Student: The target is small nuclear ribonucleoprotein E, one of the Sm proteins of the spliceosome. Its site combines helix, strand and loop residues, and the binder is an antibody Fv.

Target sequence: MTYKTENVRKFNLLPINVLFRCLVNKSRIQVWLRDNVNLRIEGTLLGFDEHFNLVLDDAERVEKHKARKMLGRTFVKGESLILVRSIDGASVA

Starting design: VH: EVQLVESGGGLVQPGGSLRLSCAASGFTSGYYDDNWVRQAPGKGLEWVSYISQDGDFTYYADSVKGRFTISRDNAKNSLYLQMNSLRAEDTAVYYCARINYRLRGGYAFDHWGQGTLVTVSS VL: DIQLTQSPSSLSASVGDRVTITCQASQDIGSNLNWYQQKPGKAPKLLIYDASTLHTGVPSRFSGSGSGTDFTFTISSLQPEDIATYYCQQGLGIFKSTFGGGTKVEIK

A model of the two together, with the target as the first chain:
């Protein structure tokens, strides 16, 4: 019988193998942020470290019901991450 | 033409400090990711440190972590490496190197300075 | 971290010979490997990026191939000006870069 809340499990670390494969494949990724769950940042993964700090290129700020905003090269602190996922083909142009 | 020029190398005793500079000129407008790479006499290339274009993100090789600090001043088109607590194994030619983010598939150092020699000797 | 093992550490060849250098990565890095030439007393110069793409202004006698863990650099016909040390570098990201140990190429 567990007493854990489901919200705590959503903030766990992503497998480092997933980030590594995104780096190898030059994938465009989407990150979800702890401080604002409606905010997404999309960009090409340029690098990451053991604390899951990320550097993204051609990054875009994506908010519900707002136009995308170009951010360029952007640093994302690992402590701010909830989720990272690959978004194939969405970033061309 | 584009150019990177290092300066500030010299002879220093173990435990001493030295500050290297790298001046950039001729590059198109914008901000660049920059690195320090070193080469001990007769040895290969060793990456030392990275700084992002806005200066907010830095990384260091384990061999220099806690002793070296990379910084930049974009208004002066300059990159710096503050080296503290220097050791004999830090003796090397230090290059500044710039990543061309437009090269597809690889983040290669397509521009290098000519290097500045740092000698750490008792 | 990604380690790069470069072979051979040195070689001698005659002008006109085909020269082959290998670089082996400790993990699958896709095509994220770059090659540099460093002439004595000079800074390194980028020759090839993304495993096989020739950098602007580099002579066509230089080529690269491979993916995953095994990479090859070739000079199809060695020239006197090709005396240098050649390095592979993993370009998997913009930091924590790794270089191979280098291959010194000399003329017999």
């Amino acid at each position: 019988m567990t007493y854990k809340t489901e919200n705590v499990r959503k903030f766990n670390l992503l497998p480092i193998n997933v980030l590594f494969r995104c780096l190898v494949n030059k994938s465009r990724i989407q990150v979800w942020l702890r401080d604002n769950v409606n905010l997404r940042i999309e960009g090409t993964l340029l690098g990451f470290d053991e604390h899951f700090n990320l550097v993204l290129d051609d990054a875009e700020r994506v908010e519900k019901h707002k136009a995308r905003k170009m951010l360029g090269r952007t640093f994302v602190k690992g402590e701010s991450l909830i989720l990272v996922r690959s978004i194939d083909g969405a970033s061309v142009a | 033409e584009v150019q990177l020029v290092e300066s500030g190398g010299g002879l220093v005793q173990p435990g001493g400090s030295l500050r290297l500079s790298c001046a950039a000129s001729g590059f198109t407008s914008g901000y660049y990711d920059d690195n320090w790479v070193r080469q001990a006499p007769g040895k290969g290339l060793e990456w030392v440190s990275y700084i992002s274009q806005d200066g907010d993100f830095t990384y260091y090789a384990d061999s220099v972590k806690g002793r070296f600090t990379i910084s930049r001043d974009n208004a002066k088109n300059s990159l710096y490496l503050q080296m503290n607590s220097l050791r004999a194994e830090d003796t090397a030619v230090y290059y500044c190197a710039r990543i061309n983010y437009r090269l597809r598939g690889g983040y290669a150092f397509d521009h290098w300075g000519q290097g500045t020699l740092v000698t750490v000797s008792s | 971290d990604i380690q790069l093992t470069q072979s051979p550490s040195s070689l001698s060849a005659s002008v006109g010979d085909r020269v082959t250098i290998t670089c082996q990565a400790s993990q699958d890095i896709g095509s994220n490997l770059n090659w540099y030439q460093q002439k004595p007393g000079k800074a390194p110069k980028l020759l090839i990026y993304d495993a096989s793409t020739l950098h602007t202004g580099v002579p066509s006698r230089f080529s690269g191939s491979g993916s995953g863990t095994d990479f090859t650099f070739t000079i199809s016909s060695l020239q006197p000006e090709d005396i240098a040390t050649y390095y592979c570098q993993q370009g998997l990201g913009i930091f924590k870069s790794t270089f191979g140990g280098g291959t010194k190429v000399e003329i017999k």

What does the site offer?

Tutor: With each chain numbered sequentially, the target presents hydrophobic Phe20, Leu23 and Val24 on a helix, and Leu46, Phe48, Val55 and Phe75 on strands. Its charged residues include Arg21, Lys26, Asp57 and Arg73. All the structures and binding effects here are computed, and would need experiments to confirm them.

Student: Light Ile94 packs against target Leu46 and Val55 and shares a backbone hydrogen bond with Leu46, while light Phe95 covers target Gly47, Phe48 and Val55. If I put tyrosine in place of Ile94 and isoleucine in place of Phe95, does binding go down?

Tutor: Yes, predicted binding drops sharply, and no reliable pose emerges. Swapping branched and aromatic shapes probably spoils the fit against the strands. The starting design remains the parent, the best design so far, on which variants are built.

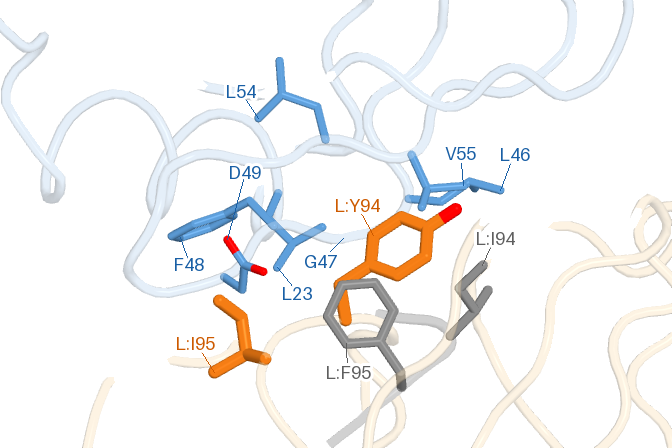
Light Tyr94 and Ile95 near target Leu46, Phe48 and Val55, with old side chains gray, new ones orange and target residues blue. Dashes in these pictures mark polar contacts in a single prediction; only those that persist from model to model count as bonds in the text.

Student: Heavy Asp33 forms a salt bridge with target Arg73, and light Asp50 has no consistent contact. Do serine in place of Asp33 and glycine in place of Asp50 make the association less stable?

Tutor: Yes, the modelled association is far less stable, with no dependable pose. Serine cannot balance the arginine's charge, a likely cause, though the glycine may contribute.

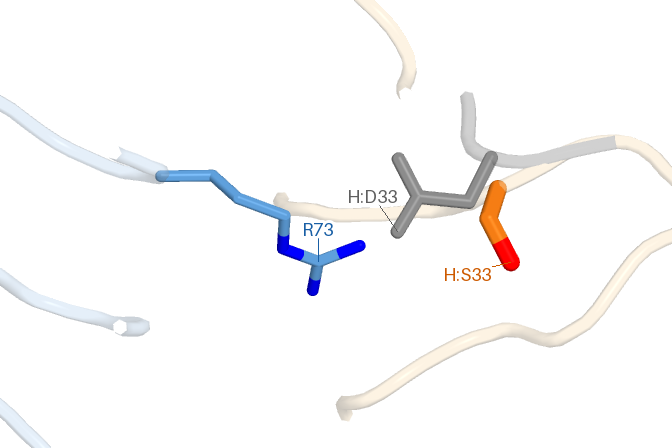
Serine in place of heavy Asp33, beside target Arg73.

Student: Light Asn32 hydrogen-bonds to target Lys26 and the Val24 backbone. Characterise the effect of valine in its place, with threonine in place of light Phe95, which lies against the target's strands.

Tutor: Very unfavourable: predicted binding suffers, and the binder cannot be placed with confidence. Valine's side chain cannot hydrogen-bond and threonine offers little nonpolar surface, so two anchors may weaken together.

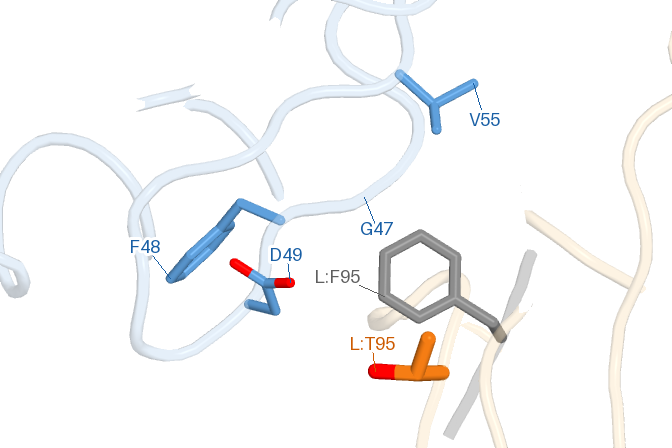
Threonine in place of light Phe95, near target Gly47, Phe48 and Val55.

Student: Heavy Tyr101 rests against target Arg73, while heavy Asp34 has no lasting contact. Can a variant with leucine in place of Tyr101 and methionine in place of Asp34 out-bind the parent?

Tutor: Yes, it is predicted to, and it becomes the parent. Leu101 only grazes target Asp57 and Arg73, Met34 has no lasting contact either, and heavy Phe57 and light Ile94 lose their packing against target Val55. These contacts do not explain the gain; methionine might suit the antibody's own fold better.

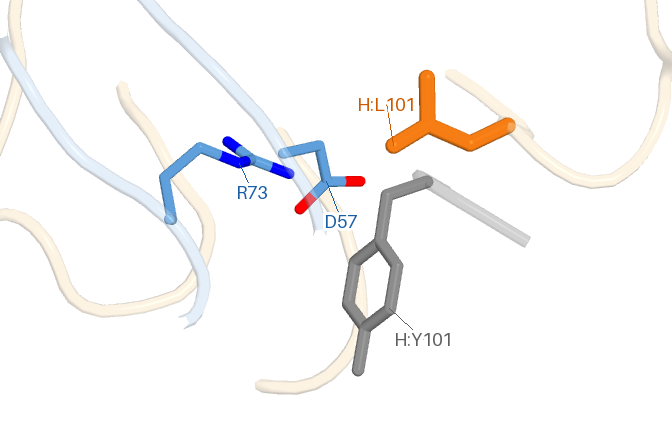
Leucine in place of heavy Tyr101, near target Asp57 and Arg73.

Student: Heavy Tyr50 just brushes target Arg73, as light Ile29 does target Val24. Consider serine in place of Tyr50 and valine in place of Ile29. Do they raise, lower or preserve binding?

Tutor: They lower predicted binding greatly. Val29 still brushes Val24, but Ser50 has no regular contact, and a salt bridge between light Lys96 and target Glu50 disappears. The larger side chains may have been supporting neighbouring loops.

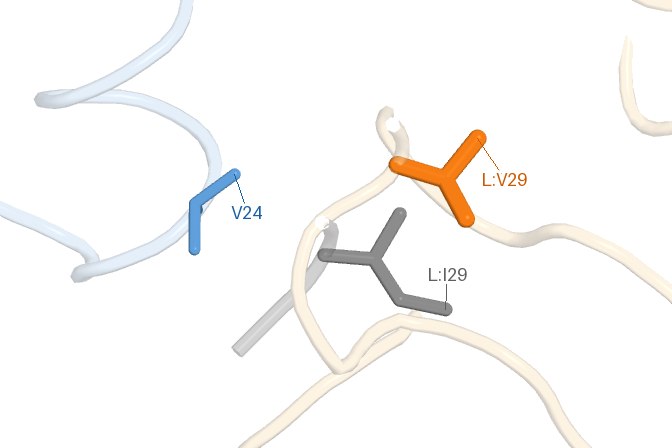
Valine in place of light Ile29, beside target Val24.

Student: Light Leu92 sits against target Phe20 and Val24, and light Ile94 holds target Leu46. With tyrosine in place of Leu92 and valine in place of Ile94, is the variant stronger or weaker than the parent?

Tutor: Much weaker in the prediction, with no trustworthy pose. Tyrosine may crowd the helix, while the shorter valine may fill less space against the strand.

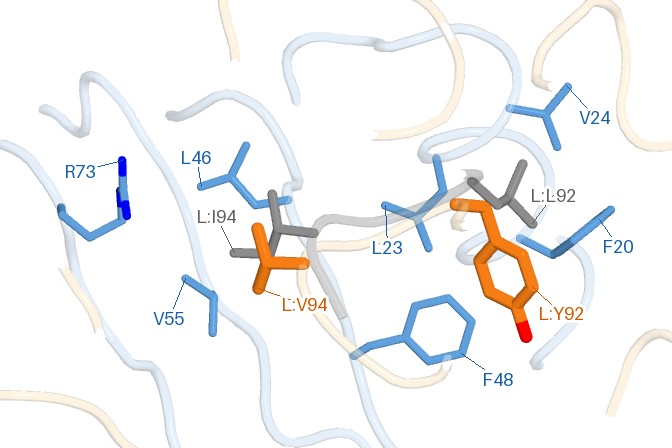
Light Tyr92 and Val94, near target Phe20, Val24 and Leu46.

Student: Neither heavy Ser29 nor light Ser97 keeps contact with the target. So if I introduce phenylalanine in place of Ser29 and threonine in place of Ser97, does binding go down?

Tutor: No, computed binding holds about steady, and the parent is kept. Neither new residue engages the target, which probably explains the tolerance.

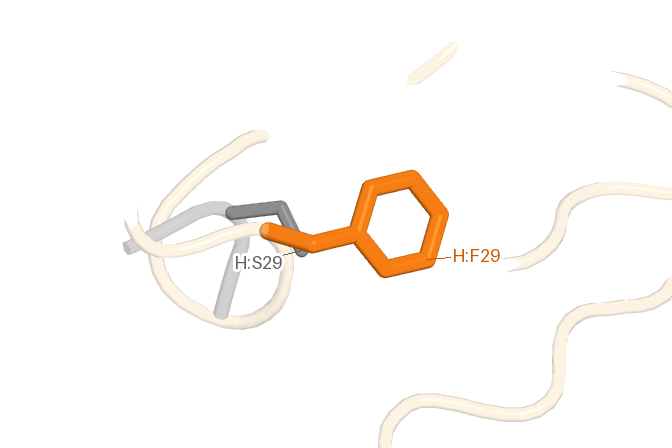
Phenylalanine in place of heavy Ser29, with no target residue close enough to show.

Student: Heavy Tyr107 leans on target Leu46, and light Lys96 pairs with target Glu50. Do asparagine in place of Tyr107 and alanine in place of Lys96 make the association less stable?

Tutor: Yes, it is expected to be less stable. Both contacts vanish, as does a salt bridge from heavy Lys65 to Glu50. Light Asp28 gains a salt bridge and a backbone hydrogen bond with target Arg21, and light Ile94 regains target Val55, but apparently these do not compensate.

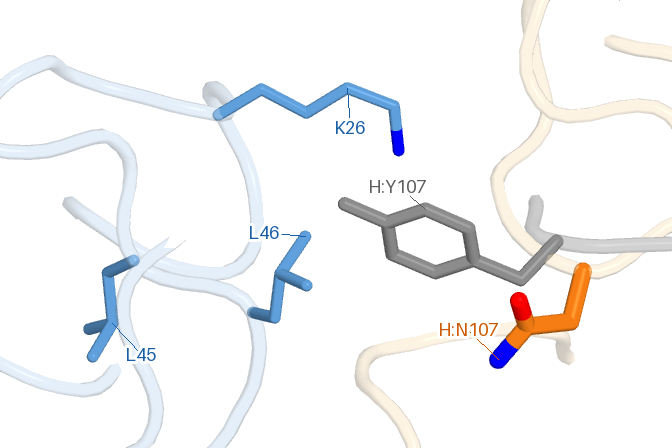
Asparagine in place of heavy Tyr107, near target Lys26 and Leu46.

Student: Heavy Asp56 and heavy Ile99 have no persistent target contacts. How would you characterise glycine in place of Asp56 with leucine in place of Ile99?

Tutor: Favourable: predicted binding improves, and this variant is the new parent. Neither new residue engages the target, but light Leu92 gains a backbone hydrogen bond to target Lys26, and light Ile94 packs against target Val55 again. The benefit looks indirect, perhaps through how the loops settle.

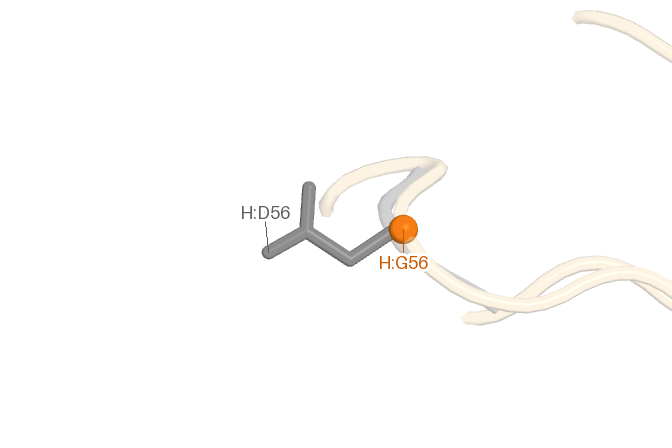
Glycine in place of heavy Asp56, with no target residue near enough to draw.

Student: Heavy Tyr59 lies against target Asp49 and hydrogen-bonds to Glu50, while heavy Gly105 grazes target Lys26. With leucine in place of Tyr59 and lysine in place of Gly105, can the variant out-bind the parent?

Tutor: Yes, in the prediction it can, so both substitutions are carried forward. Neither new residue holds a target contact, and light Leu92 loses its bond to Lys26, but heavy Gln53 gains a hydrogen bond to target Arg73. That may help, though the contacts leave the gain largely unexplained.

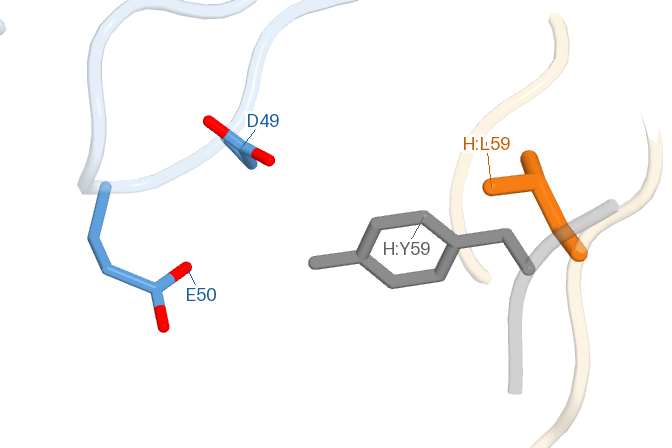
Leucine in place of heavy Tyr59, near target Asp49 and Glu50.

Student: Heavy Leu101 lightly touches target Leu46, Asp57 and Arg73, and light Ile94 grips target Leu46 and Val55. Consider proline in place of Leu101 and arginine in place of Ile94. Is binding raised, lowered or preserved?

Tutor: Modelled binding is greatly lowered, and the pose is uncertain. Arginine brings a charge to a hydrophobic patch and proline restricts the loop's backbone, so either could be responsible.

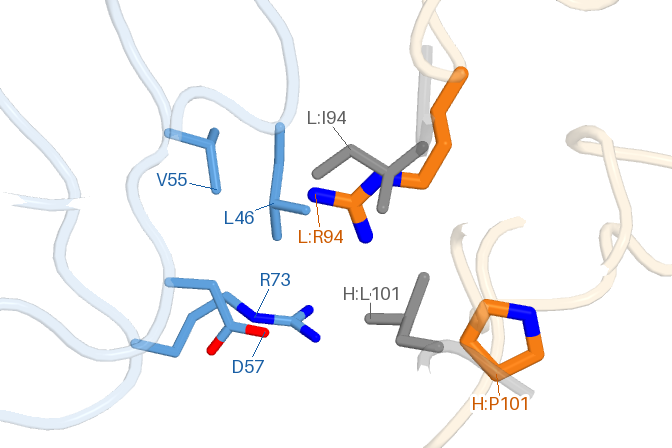
Light Arg94 and heavy Pro101, near target Leu46, Val55, Asp57 and Arg73.

Student: Heavy Tyr107 now packs against target Lys26 and Leu46, and light Phe95 against target Phe48. Is a variant with glycine in place of Tyr107 and serine in place of Phe95 a stronger or weaker binder?

Tutor: Weaker, by prediction. Neither small residue maintains contact, which suggests that the rings supply reach and surface that glycine and serine lack.

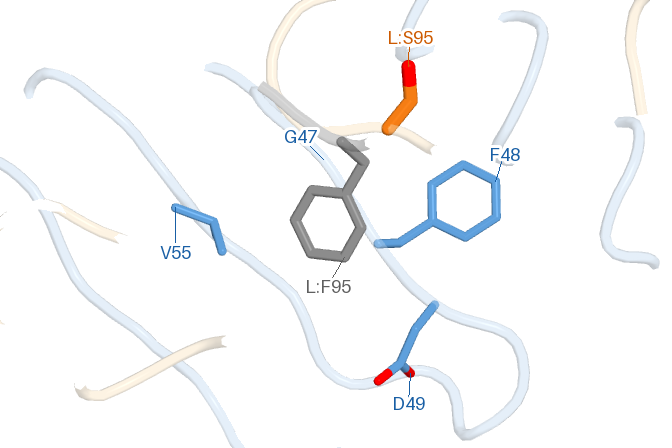
Serine in place of light Phe95, near target Phe48 and Val55.

Student: Heavy Asp33 still pairs with target Arg73, and light Ile29 skims target Phe20 and Val24. If I introduce glutamate in place of Asp33 and asparagine in place of Ile29, does binding go down?

Tutor: Yes, it is predicted to drop. Glu33 keeps the salt bridge, Asn29 skims Val24, and heavy Leu59 picks up target Asp49. However, heavy Gln53 loses Arg73 and light Gln27 loses Phe20. The longer acid or the polar asparagine may unsettle its neighbours.

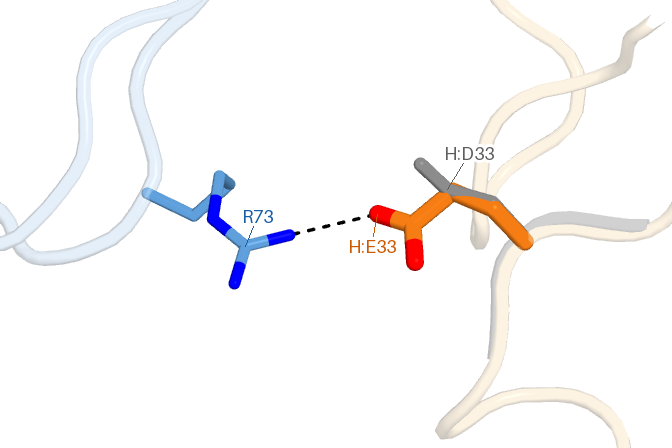
Glutamate in place of heavy Asp33 beside target Arg73, with the old binder laid onto the new pose.

Student: Light Leu92 nestles against target Phe20, Leu23 and Val24, while heavy Leu101 grazes target Leu46, Asp57 and Arg73. Do tyrosine in place of Leu92 and arginine in place of Leu101 make the association less stable?

Tutor: Yes, far less stable as computed, with no reliable pose. Both variants carrying light Tyr92 fare badly, which hints at crowding, although here the new arginine could also repel Arg73.

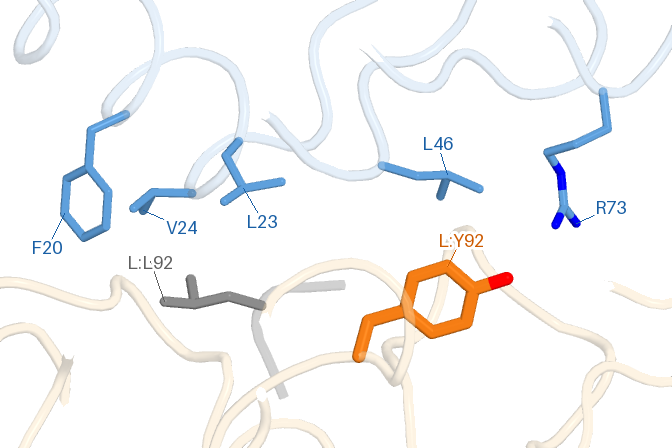
Tyrosine in place of light Leu92, laid onto the parent's pose near target Phe20, Leu23 and Val24.

Student: Heavy Gly106 just reaches target Lys26. Characterise arginine in its place, together with glycine in place of light Leu92, which meets the target's helix.

Tutor: Strongly unfavourable: expected binding suffers, and no convincing pose is found. Glycine removes the side chain that fills the helical patch, while arginine near Lys26 may add repulsion or strain the loop.

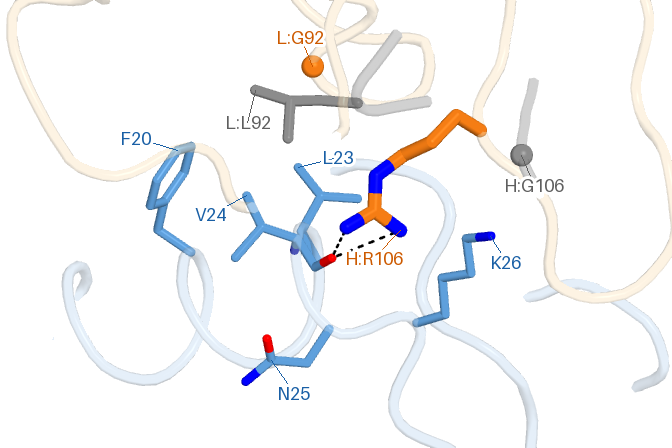
Light Gly92 and heavy Arg106, near target Phe20, Leu23, Val24 and Lys26.

Student: Heavy Tyr107 rests on target Lys26 and Leu46, and light Gly30 brushes target Val24. Can a variant with leucine in place of Tyr107 and arginine in place of Gly30 out-bind the parent?

Tutor: No, its predicted binding falls short. Arg30 packs against target Val24 and Asn25 and hydrogen-bonds to Asn25, and heavy Leu59 meets target Asp49, but Leu107 loses the tyrosine's contacts. Hydrophobicity alone may not be enough at that position.

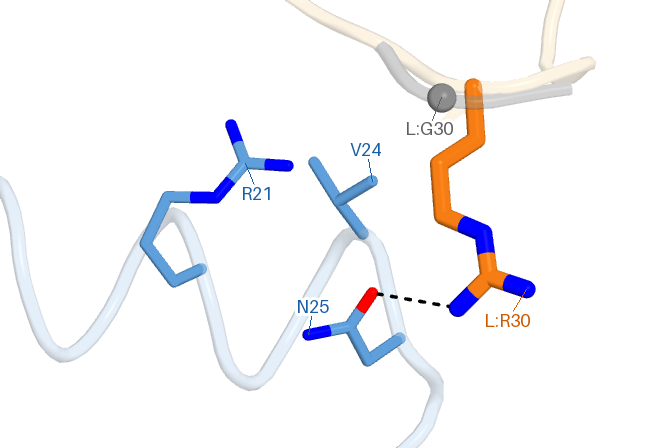
Arginine in place of light Gly30, near target Arg21, Val24 and Asn25.

Student: Light Gly93 has only slight contact with target Leu46. Consider tyrosine in its place, plus serine in place of heavy Asp33, the partner of target Arg73. Does that raise, lower or preserve binding?

Tutor: It lowers computed binding steeply, leaving the pose unresolved. Removing the acid is again a plausible cause, and there may be no room for a ring where the glycine sits.

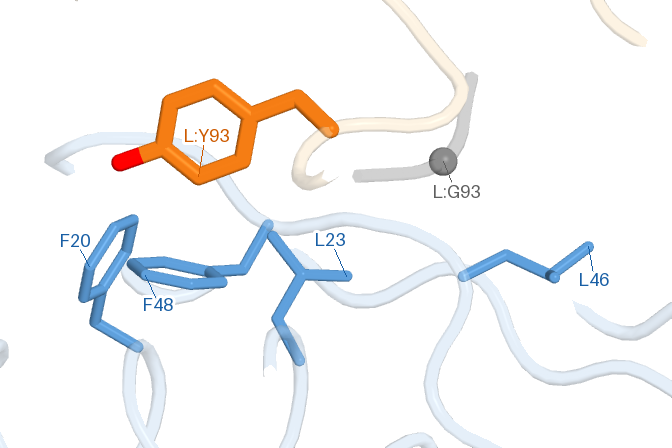
Tyrosine in place of light Gly93, laid onto the parent's pose near target Phe20, Leu23, Leu46 and Phe48.

Student: Heavy Tyr107 and light Ile94 share target Leu46, and also touch target Lys26 and Val55 respectively. With asparagine in place of Tyr107 and threonine in place of Ile94, is the variant stronger or weaker?

Tutor: It is predicted to be much weaker. Thr94 keeps the backbone hydrogen bond to Leu46, but both positions lose their packing, while heavy Phe57 gains contact with target Asn53. The backbone bond seems insufficient without nonpolar side chains around it.

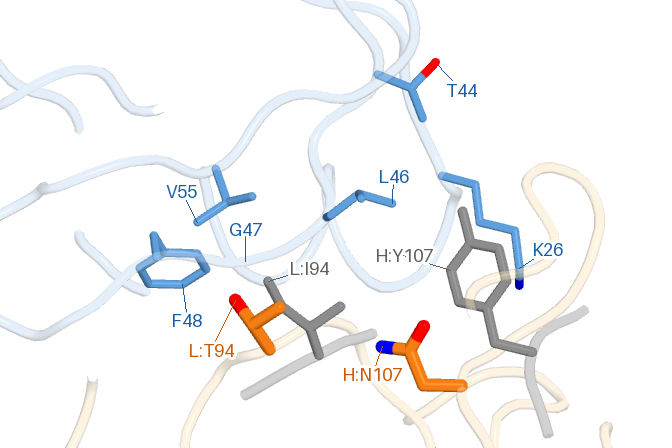
Light Thr94 and heavy Asn107, near target Lys26, Leu46 and Val55.

Student: Which design comes out best overall?

Tutor: The current parent, with heavy Met34, Gly56, Leu59, Leu99, Leu101 and Lys105 and an unchanged light chain. Its predicted binding is far better than the starting design's, and confidence in its modelled interface is moderate.

Final design: VH: EVQLVESGGGLVQPGGSLRLSCAASGFTSGYYDMNWVRQAPGKGLEWVSYISQDGGFTLYADSVKGRFTISRDNAKNSLYLQMNSLRAEDTAVYYCARLNLRLRKGYAFDHWGQGTLVTVSS VL: DIQLTQSPSSLSASVGDRVTITCQASQDIGSNLNWYQQKPGKAPKLLIYDASTLHTGVPSRFSGSGSGTDFTFTISSLQPEDIATYYCQQGLGIFKSTFGGGTKVEIK

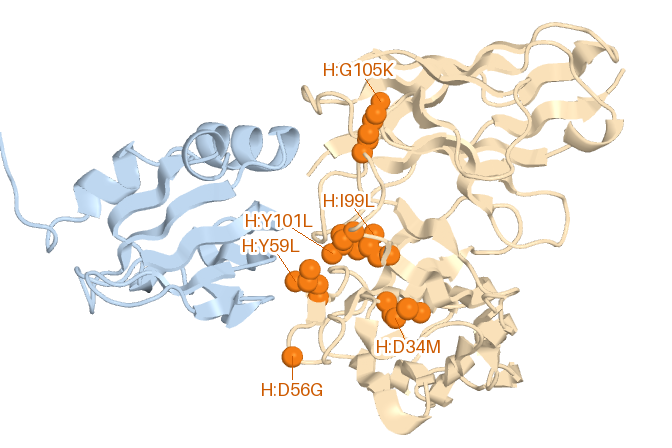
The whole final complex, with the target pale blue, the binder pale orange and side chains that differ from the start as orange spheres.

Student: So what does this target want from a binder?

Tutor: The predictions favour well-fitted hydrophobic side chains: light Leu92 on target Phe20, Leu23 and Val24, and light Ile94 on target Leu46 and Val55, with its backbone hydrogen bond. Aromatic rings extend the contact, with light Phe95 on target Phe48, heavy Tyr107 on target Lys26 and Leu46, and heavy Phe57 on target Val55 and Phe75.

Around these, they favour matched polar partners. Target Arg73 takes a salt bridge from heavy Asp33 and hydrogen bonds from heavy Tyr50 and Gln53. Light Asp28 pairs with target Arg21, heavy Arg102 pairs with target Asp57 and Asp58, and light Asn32 bonds to target Lys26 and the Val24 backbone.

The substitutions come in pairs, so individual roles remain inferences. Still, the predictions argue against shrinking the hydrophobic anchors, making them polar or charged, putting tyrosine at light positions 92 to 94, or removing the acid that faces Arg73. They favour keeping those contacts and varying heavy-chain positions at the edge of the interface or away from it.